# Fitting a nanobody to the helical face of an LprI-like protein

A helical surface that mixes acidic and basic side chains with leucines, alanines and tyrosines poses an awkward chemical problem. A binder has to cover the nonpolar patches while leaving the charges between them either paired or exposed to water. The target here was such a surface on the lysozyme inhibitor LprI-like N-terminal domain-containing protein from Sphingomonas, and the binder was a nanobody (VHH).

Target sequence: MSIIIATLLLAAGNPCAGSTTPEVEQCLAEDLARADTELNRYYAAAVTRLTKEQGTTALAKLRASERAWIAYRDAECDAVYEWWGQGTVRGAMALGCRTRITKARTMVIWQNLLTYADSTPPLLPKPRSED

Starting nanobody: EVQLVESGGGLVQPGGSLRLSCAASGFNFHLYAMSWVRQAPGKGLEWVADIYPVSTSIYYVDSVKGRFTISRDNAKKSLYLQMNSLRAEDTAVYYCARDETPIKDLIDLVHRGQGTLVTVSS

Backbone model:
């Protein structure tokens, strides 16, 4: 069981290879919490920039997009869970799904809202790509 | 269908304690971050605490740090809030919610219970 989970996680580029299913899921849940924290940091910077530069309409649209993104993440990763419904890895795959989509969202926020069209340095570093 | 049922509210004197419970059904509880959110009389919704799935990652609003403890039991599909050293400003309807993370300023109680009233009064 742990070998199968470790192999699937390593093939997906995830370092949470543990001895048991609960250990792997614990690691993946902690990785998700870190990814959420990072997204919140980038999102807060985007809110600050929009508040200073664009006013309330642009901010309202950003907020609407984040609500839609949360619904998308939940639906997509519930679908991943159901796809794996015959295996003990399904919890790990769903948690990995949520983490990957969260990290991708941080990159989108950075690209759209925390960079400049010219050579001005970004407001925050480019987020790390997932492996 | 997603169901969340809160219980444990009541009337308590300042300095007292209450323990809130939330029974969840209709979804894979252990895969979701869960939250407590409250609404004081005549006020908007305020996020109180989060707990992440199968993890110890826990976050609180500053006004309750050191007084409130969120916990979960994945086997029982239950979420808890231990509230100690209660103050009048803690008076509110308390809601159990799914998916109020990661973005706290987007409180939208799509999946929540009907709430349980906590009144802190002399």
């Amino acid at each position: 069981m742990s070998i199968i989970i470790a192999t699937l996680l390593l093939a997906a580029g995830n370092p949470c290879a543990g001895s048991t299913t609960p250990e792997v899921e614990q690691c993946l849940a902690e990785d998700l919490a870190r990814a959420d924290t990072e997204l919140n940091r980038y999102y807060a910077a985007a809110v600050t920039r929009l508040t200073k530069e664009q006013g309330t309409t642009a901010l309202a649209k950003l907020r609407a997009s984040e609500r839609a993104w949360i619904a998308y993440r939940d639906a997509e990763c519930d679908a991943v869970y159901e796809w794996w419904g015959q295996g003990t890895v399904r919890g790990a795959m769903a948690l990995g799904c949520r983490t990957r989509i969260t990290k991708a969202r941080t990159m989108v926020i950075w690209q759209n809202l925390l960079t400049y069209a010219d050579s001005t340095p970004p407001l925050l570093p480019k987020p790390r790509s997932e492996d | 269908e997603v169901q969340l049922v809160e219980s444990g509210g009541g009337l308590v004197q300042p300095g007292g304690s209450l323990r809130l419970s939330c029974a969840a059904s209709g979804f894979n509880f252990h895969l979701y971050a869960m939250s407590w959110v409250r609404q004081a009389p005549g006020k908007g919704l305020e996020w109180v605490a989060d707990i992440y799935p199968v993890s110890t990652s826990i976050y609180y609003v500053d006004s309750v740090k050191g007084r409130f403890t969120i916990s979960r039991d994945n086997a029982k599909k239950s979420l808890y809030l231990q509230m100690n050293s209660l103050r009048a400003e803690d008076t509110a309807v308390y809601y159990c919610a799914r998916d109020e993370t990661p973005i706290k300023d987007l409180i939208d109680l799509v999946h929540r219970g009907q709430g349980t009233l906590v009144t802190v009064s002399s």

All structures and outcomes were computed, and none was confirmed by experiment. Residues are numbered sequentially along each chain, without an antibody numbering scheme. Each step mutated the parent sequence, meaning the best design up to that point, and was compared with it.

## 1. Y59M

Y59M ranked about level with the parent sequence and was not kept. The CDR2 tyrosine had only grazed target A33 and T37, and methionine found no lasting partner, so this ring appeared to contribute little.

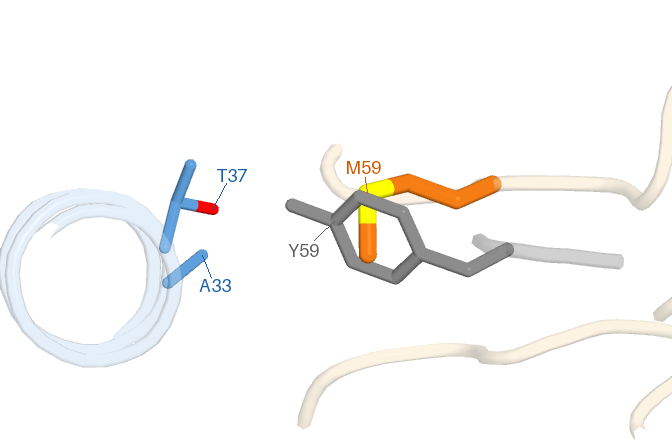
Y59M beside target A33 and T37, with the old side chain in gray, the new one in orange and target residues in blue. Each close-up shows one of several predicted models, with close polar atoms joined by dashes; the description keeps to bonds found in a majority of the models.

## 2. P53L/V54D/P102V/L109F

P53L/V54D/P102V/L109F left the ranking essentially unchanged. In CDR2, L53 settled against target A29 and L95, which proline had only brushed, while D54 lost valine's contact with target E25. In CDR3, V102 exchanged packing against target D36 for a backbone hydrogen bond to N40, and F109 reached target R67. Gains and losses may have cancelled, and the parent sequence stood.

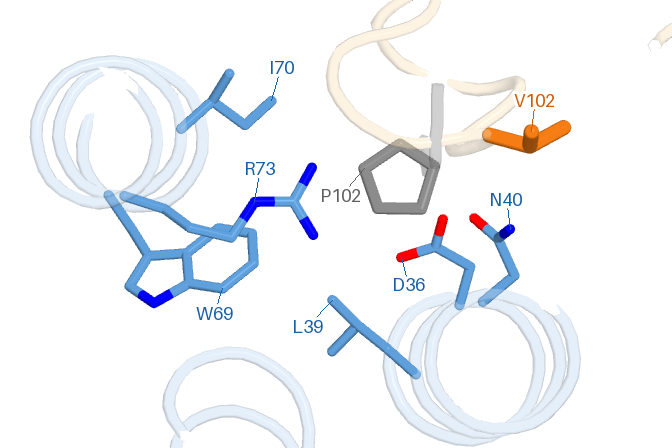
P102V among target D36, L39, N40, W69, I70 and R73.

## 3. Y32R/Y52S/S55G/P102V

Y32R/Y52S/S55G/P102V made no appreciable difference to predicted binding and was set aside. In CDR1, R32 replaced a hydrogen bond to target D78 with a salt bridge to D74, but brought its positive charge close to target R98. S52 lost tyrosine's contacts with target L32, A33 and D36, and G55 made no stable contact. V102 again formed a backbone hydrogen bond to target N40, and binder P53 gained contact with target A29. The new interactions may have offset the loss of the rings.

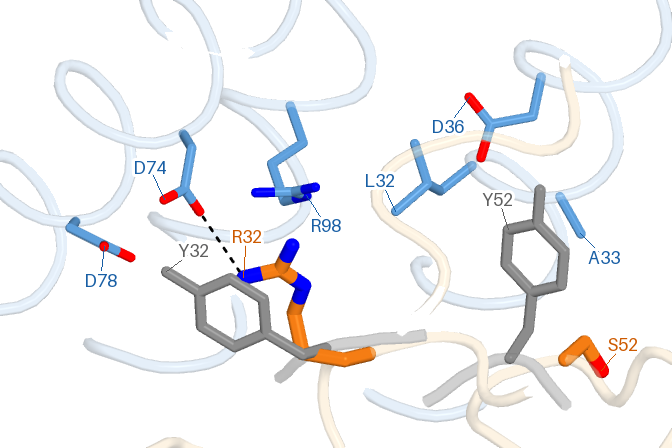
Y32R and Y52S with target L32, A33, D36, D74, D78 and R98.

## 4. S55E

With S55E, the design ranked much as before. The CDR2 serine had lain at the fringe of target Q26 and A29, and glutamate held no consistent contact. Neighbouring binder T56 gained a hydrogen bond to target E30 without evident benefit, and the mutation was dropped.

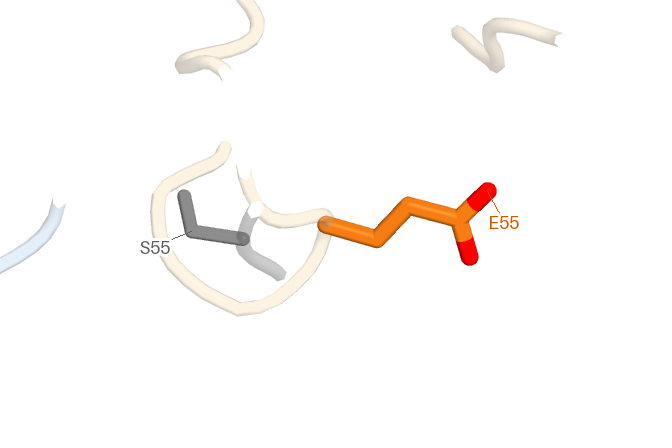
S55E, with the old binder laid onto the new pose and no target residue near enough to be drawn.

## 5. N28P/D99L/E100D/I103M

N28P/D99L/E100D/I103M ranked higher and became the parent sequence. In CDR1, P28 lay against target Y81 as asparagine had. In CDR3, M103 retained isoleucine's contacts with target L39, Y43 and E66 and also reached W69, plausibly because methionine is longer and more flexible. D100 made a backbone hydrogen bond to target R73 where glutamate had lacked a regular partner, although it sat near the like charge of target D74. L99 only skimmed target R98.

Elsewhere, binder P53 met target A29, and binder D105 gained packing and a hydrogen bond with target Y43. Because the mutations arrived together, none could be credited alone.

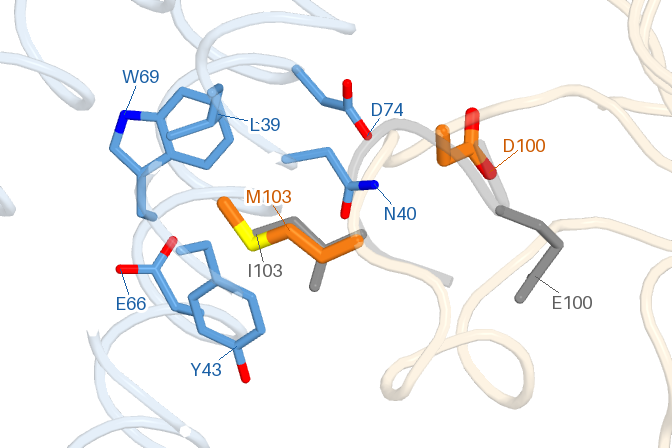
I103M and E100D with target L39, N40, Y43, E66, W69 and D74.

## 6. Y52W

Y52W was predicted to leave binding about the same, so tyrosine stayed. Tryptophan reproduced both the packing against target A33 and D36 and the hydrogen bond to D36. Either aromatic side chain, each carrying a hydrogen bond donor, seemed to suit this CDR2 position.

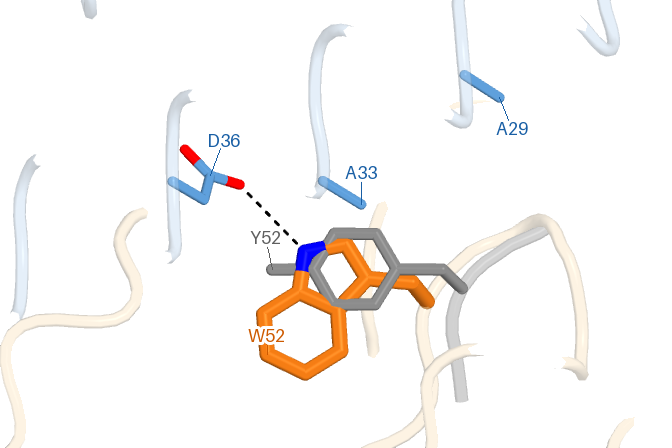
Y52W next to target A29, A33 and D36.

## 7. Y52D/D100Y/P102R/K104F

Y52D/D100Y/P102R/K104F ranked lower and was discarded. The nanobody could not be placed reliably, leaving its new contacts unknown. In the parent sequence, Y52 and P102 had both rested on target D36, D100 had bonded through the backbone to target R73, and K104 had scarcely reached target N40. Replacing a ring with a carboxylate beside target D36 was a plausible liability, but the CDR3 mutations could also have been responsible.

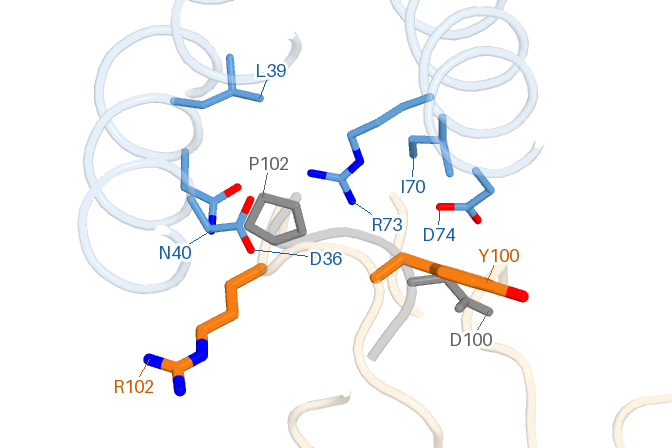
D100Y and P102R with target D36, L39, N40, I70, R73 and D74.

## 8. L31V

L31V was predicted to improve binding and was carried forward. Leucine at this CDR1 position had touched target Y81, G91 and L95, and valine kept these while adding A94. Binder H30 also came against target Y81, binder Y32 hydrogen-bonded to target R98, and binder Y52 regained target L32. The shorter side chain may have let the loop seat more closely. The gain came even though binder D105 lost its contacts with target Y43 and its salt bridge to R63.

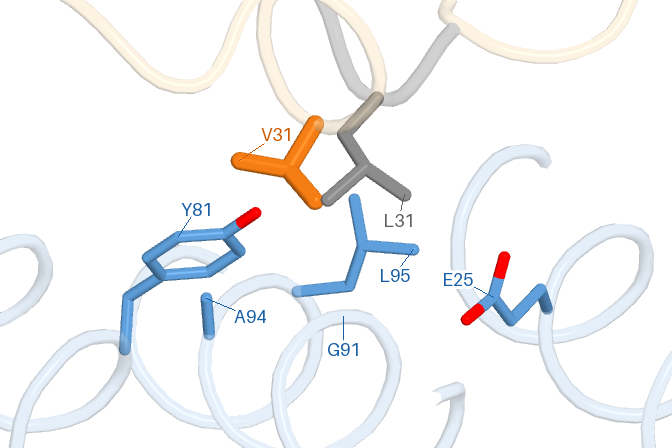
L31V among target E25, Y81, G91, A94 and L95.

## 9. P28L/Y52V/S57L/T101G

P28L/Y52V/S57L/T101G ranked far lower and was rejected. No trustworthy pose emerged, so only the former contacts offered clues. P28 had lain on target Y81, Y52 on target L32, A33 and D36, and T101 on target I70, while S57 had been marginal. Valine could supply neither tyrosine's broad face nor its side-chain hydrogen bond, and glycine may have loosened CDR3, but these effects were not separable.

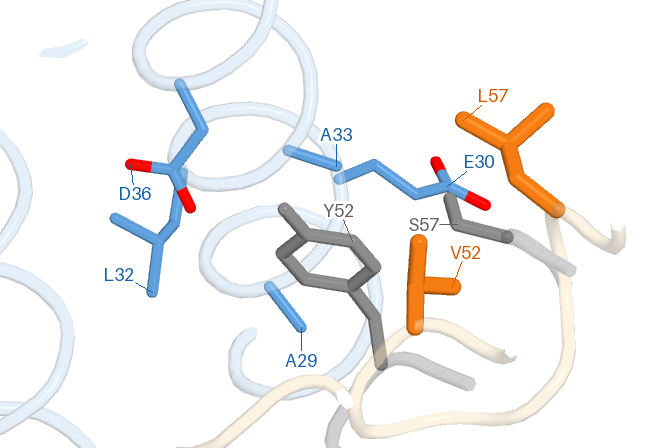
Y52V and S57L with target A29, E30, L32, A33 and D36.

## 10. P53L

On its own, P53L ranked lower than the parent sequence, and proline was retained. Leucine kept the contact with target A29 and added L95, while binder D105 recovered its salt bridge to target R63. The contacts did not explain the decline. Proline's rigidity may have helped shape CDR2, although the same mutation had carried no visible cost within the combination in step 2.

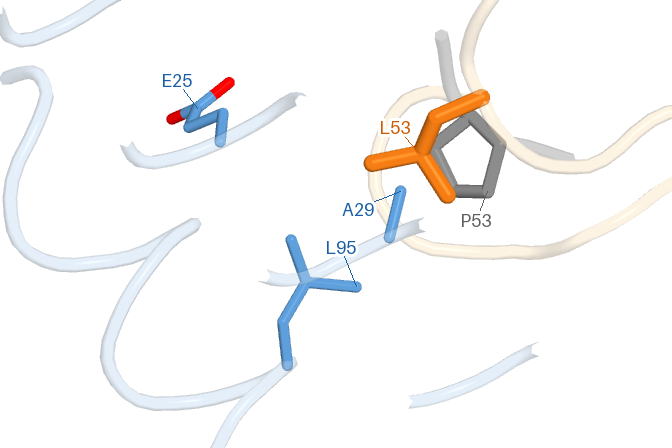
P53L near target E25, A29 and L95.

## 11. S57R

S57R was predicted to impair binding and was not adopted. Serine in CDR2 had made only glancing contact with target E30 and A33, whereas arginine leaned on both and formed a salt bridge with E30. It also approached target R34. Repulsion there, or the cost of immobilizing a long side chain, may have outweighed the new charge pair.

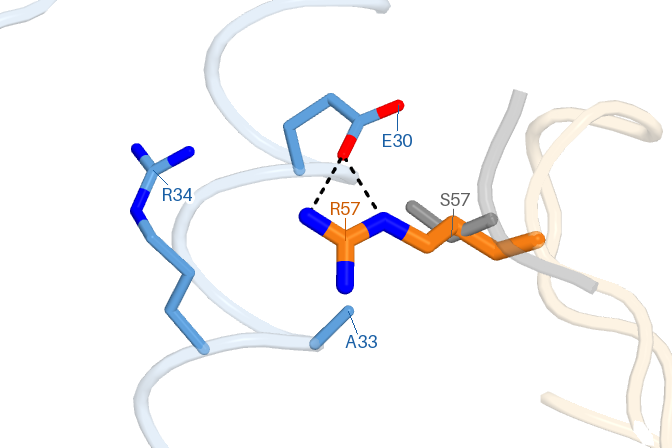
S57R alongside target E30, A33 and R34.

## 12. Y52A

Y52A sent the design far lower in the ranking, and the parent sequence stood. Alanine lost the packing on target L32, A33 and D36 along with the hydrogen bond to D36. Other loops shifted too, with binder V31, P102 and L109 losing target G91, L39 and R67, respectively.

This single mutation suggested that the ring anchored the interface, consistent with the tolerance of tryptophan and the declines in steps 7 and 9. The dependence was not absolute, since serine had been tolerated in step 3, in an earlier parent sequence and with possibly compensating mutations.

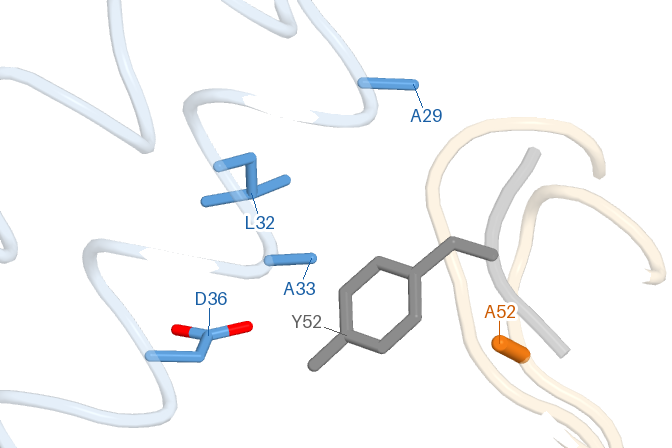
Y52A facing target A29, L32, A33 and D36.

## 13. L106K

The L106K variant ranked lower and was dropped. Leucine in CDR3 had spanned target Y43, R63 and E66, but lysine touched only R63. Binder D100 also lost its backbone hydrogen bond to target R73, and binder P102 and M103 lost target D36 and L39, respectively. Despite its charges, the patch seemed to favor a nonpolar partner for its tyrosine ring and the aliphatic stems of its arginine and glutamate.

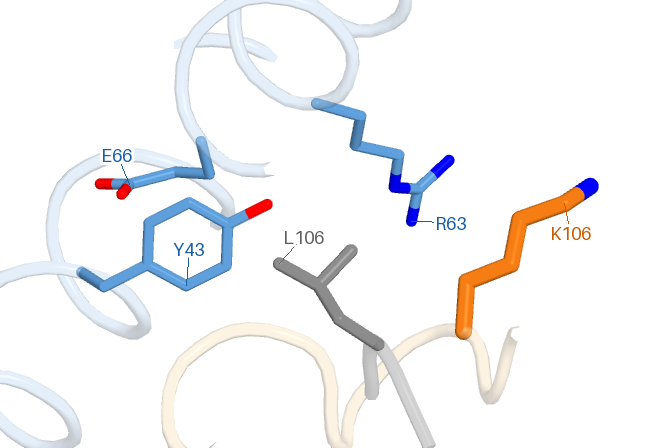
L106K with target Y43, R63 and E66.

## 14. P102L/D105T/L106S/L109F

P102L/D105T/L106S/L109F, all in CDR3, was predicted to impair binding and was not kept. L102 traded packing on target D36 and L39 for a backbone hydrogen bond to N40, and S106 traded leucine's packing for a hydrogen bond to target R63. T105 had no persistent contact, and F109 lost leucine's hold on target R67, which formed a salt bridge with binder D108. The new polar contacts apparently did not repay the lost packing, though no single mutation could be blamed.

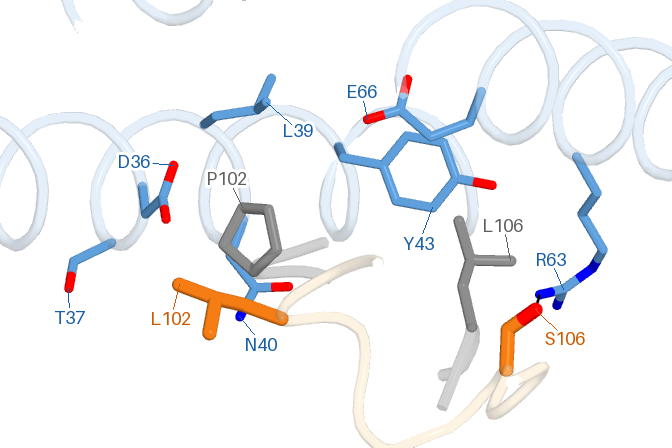
P102L and L106S with target D36, L39, N40, Y43, R63 and E66.

## 15. L106D

L106D ranked lower, so leucine remained. Aspartate hydrogen-bonded to target Y43 and formed a salt bridge with R63, but gave up the packing on Y43 and E66. Binder P102 also lost target L39. With both charges now disfavored at position 106, the likeliest reading was that nonpolar coverage mattered more here than charge pairing, perhaps because stripping water from a charged group is costly.

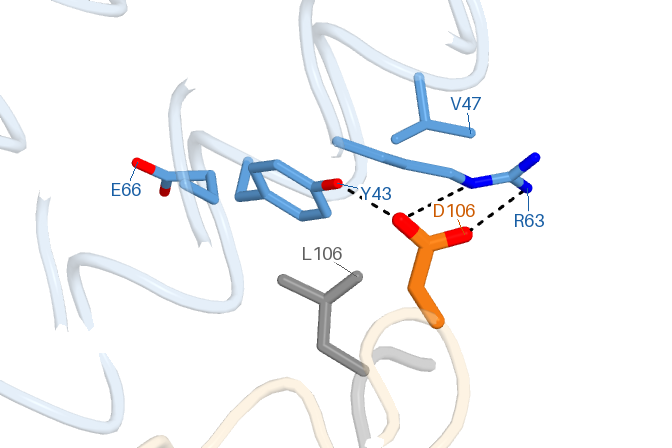
L106D among target Y43, V47, R63 and E66.

## 16. V54N

V54N ranked higher and entered the parent sequence. Valine in CDR2 had contacted target Q26, while asparagine lay against both Q26 and A29, and binder D105 regained packing on target Y43. A neutral amide may have suited this partly polar edge better than valine, although no hydrogen bond from N54 was seen. The similarly sized but charged aspartate had made no lasting contact in the combination of step 2.

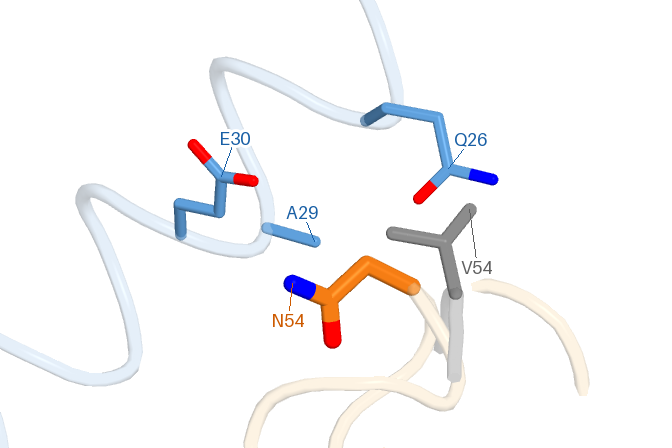
V54N beside target Q26, A29 and E30.

## The resulting design

The best design carried N28P/L31V/V54N/D99L/E100D/I103M, accumulated in steps 5, 8 and 16. It ranked far higher than the starting nanobody, and its interface was predicted with moderate confidence.

Final sequence: EVQLVESGGGLVQPGGSLRLSCAASGFPFHVYAMSWVRQAPGKGLEWVADIYPNSTSIYYVDSVKGRFTISRDNAKKSLYLQMNSLRAEDTAVYYCARLDTPMKDLIDLVHRGQGTLVTVSS

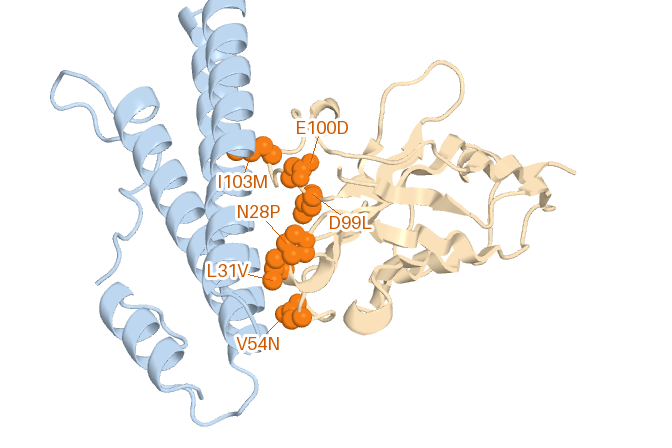
The whole final complex, with the target in pale blue, the binder in pale orange and the side chains that differ from the start as orange spheres.

## What this target wants from a binder

In CDR1, the predictions favored a compact hydrophobic side chain at position 31, with valine against target G91, A94 and L95. Around it, binder P28 and H30 covered target Y81, and binder Y32 hydrogen-bonded to target D78 and R98.

In CDR2, they favored an aromatic hydrogen bond donor at position 52, tyrosine or tryptophan, lying over target A33 and bonding to D36. Proline was preferred to leucine at 53, and asparagine to valine at 54.

In CDR3, they favored leucine at 106 across target Y43, R63 and E66. Binder T101, P102, M103 and L109 extended the packing over target I70, D36, L39 and R67, though their individual contributions were never isolated. Salt bridges joined binder R98 to target D74 and binder D108 to target R63, and neither was tested by mutation.

Mutations at peripheral binder positions 55 and 59 made little difference. The predictions argued against removing the ring at 52, placing arginine at 57 near target R34, or putting either charge at 106. On this charged surface, they generally favored preserving close nonpolar packing over exchanging it for a new salt bridge or hydrogen bond.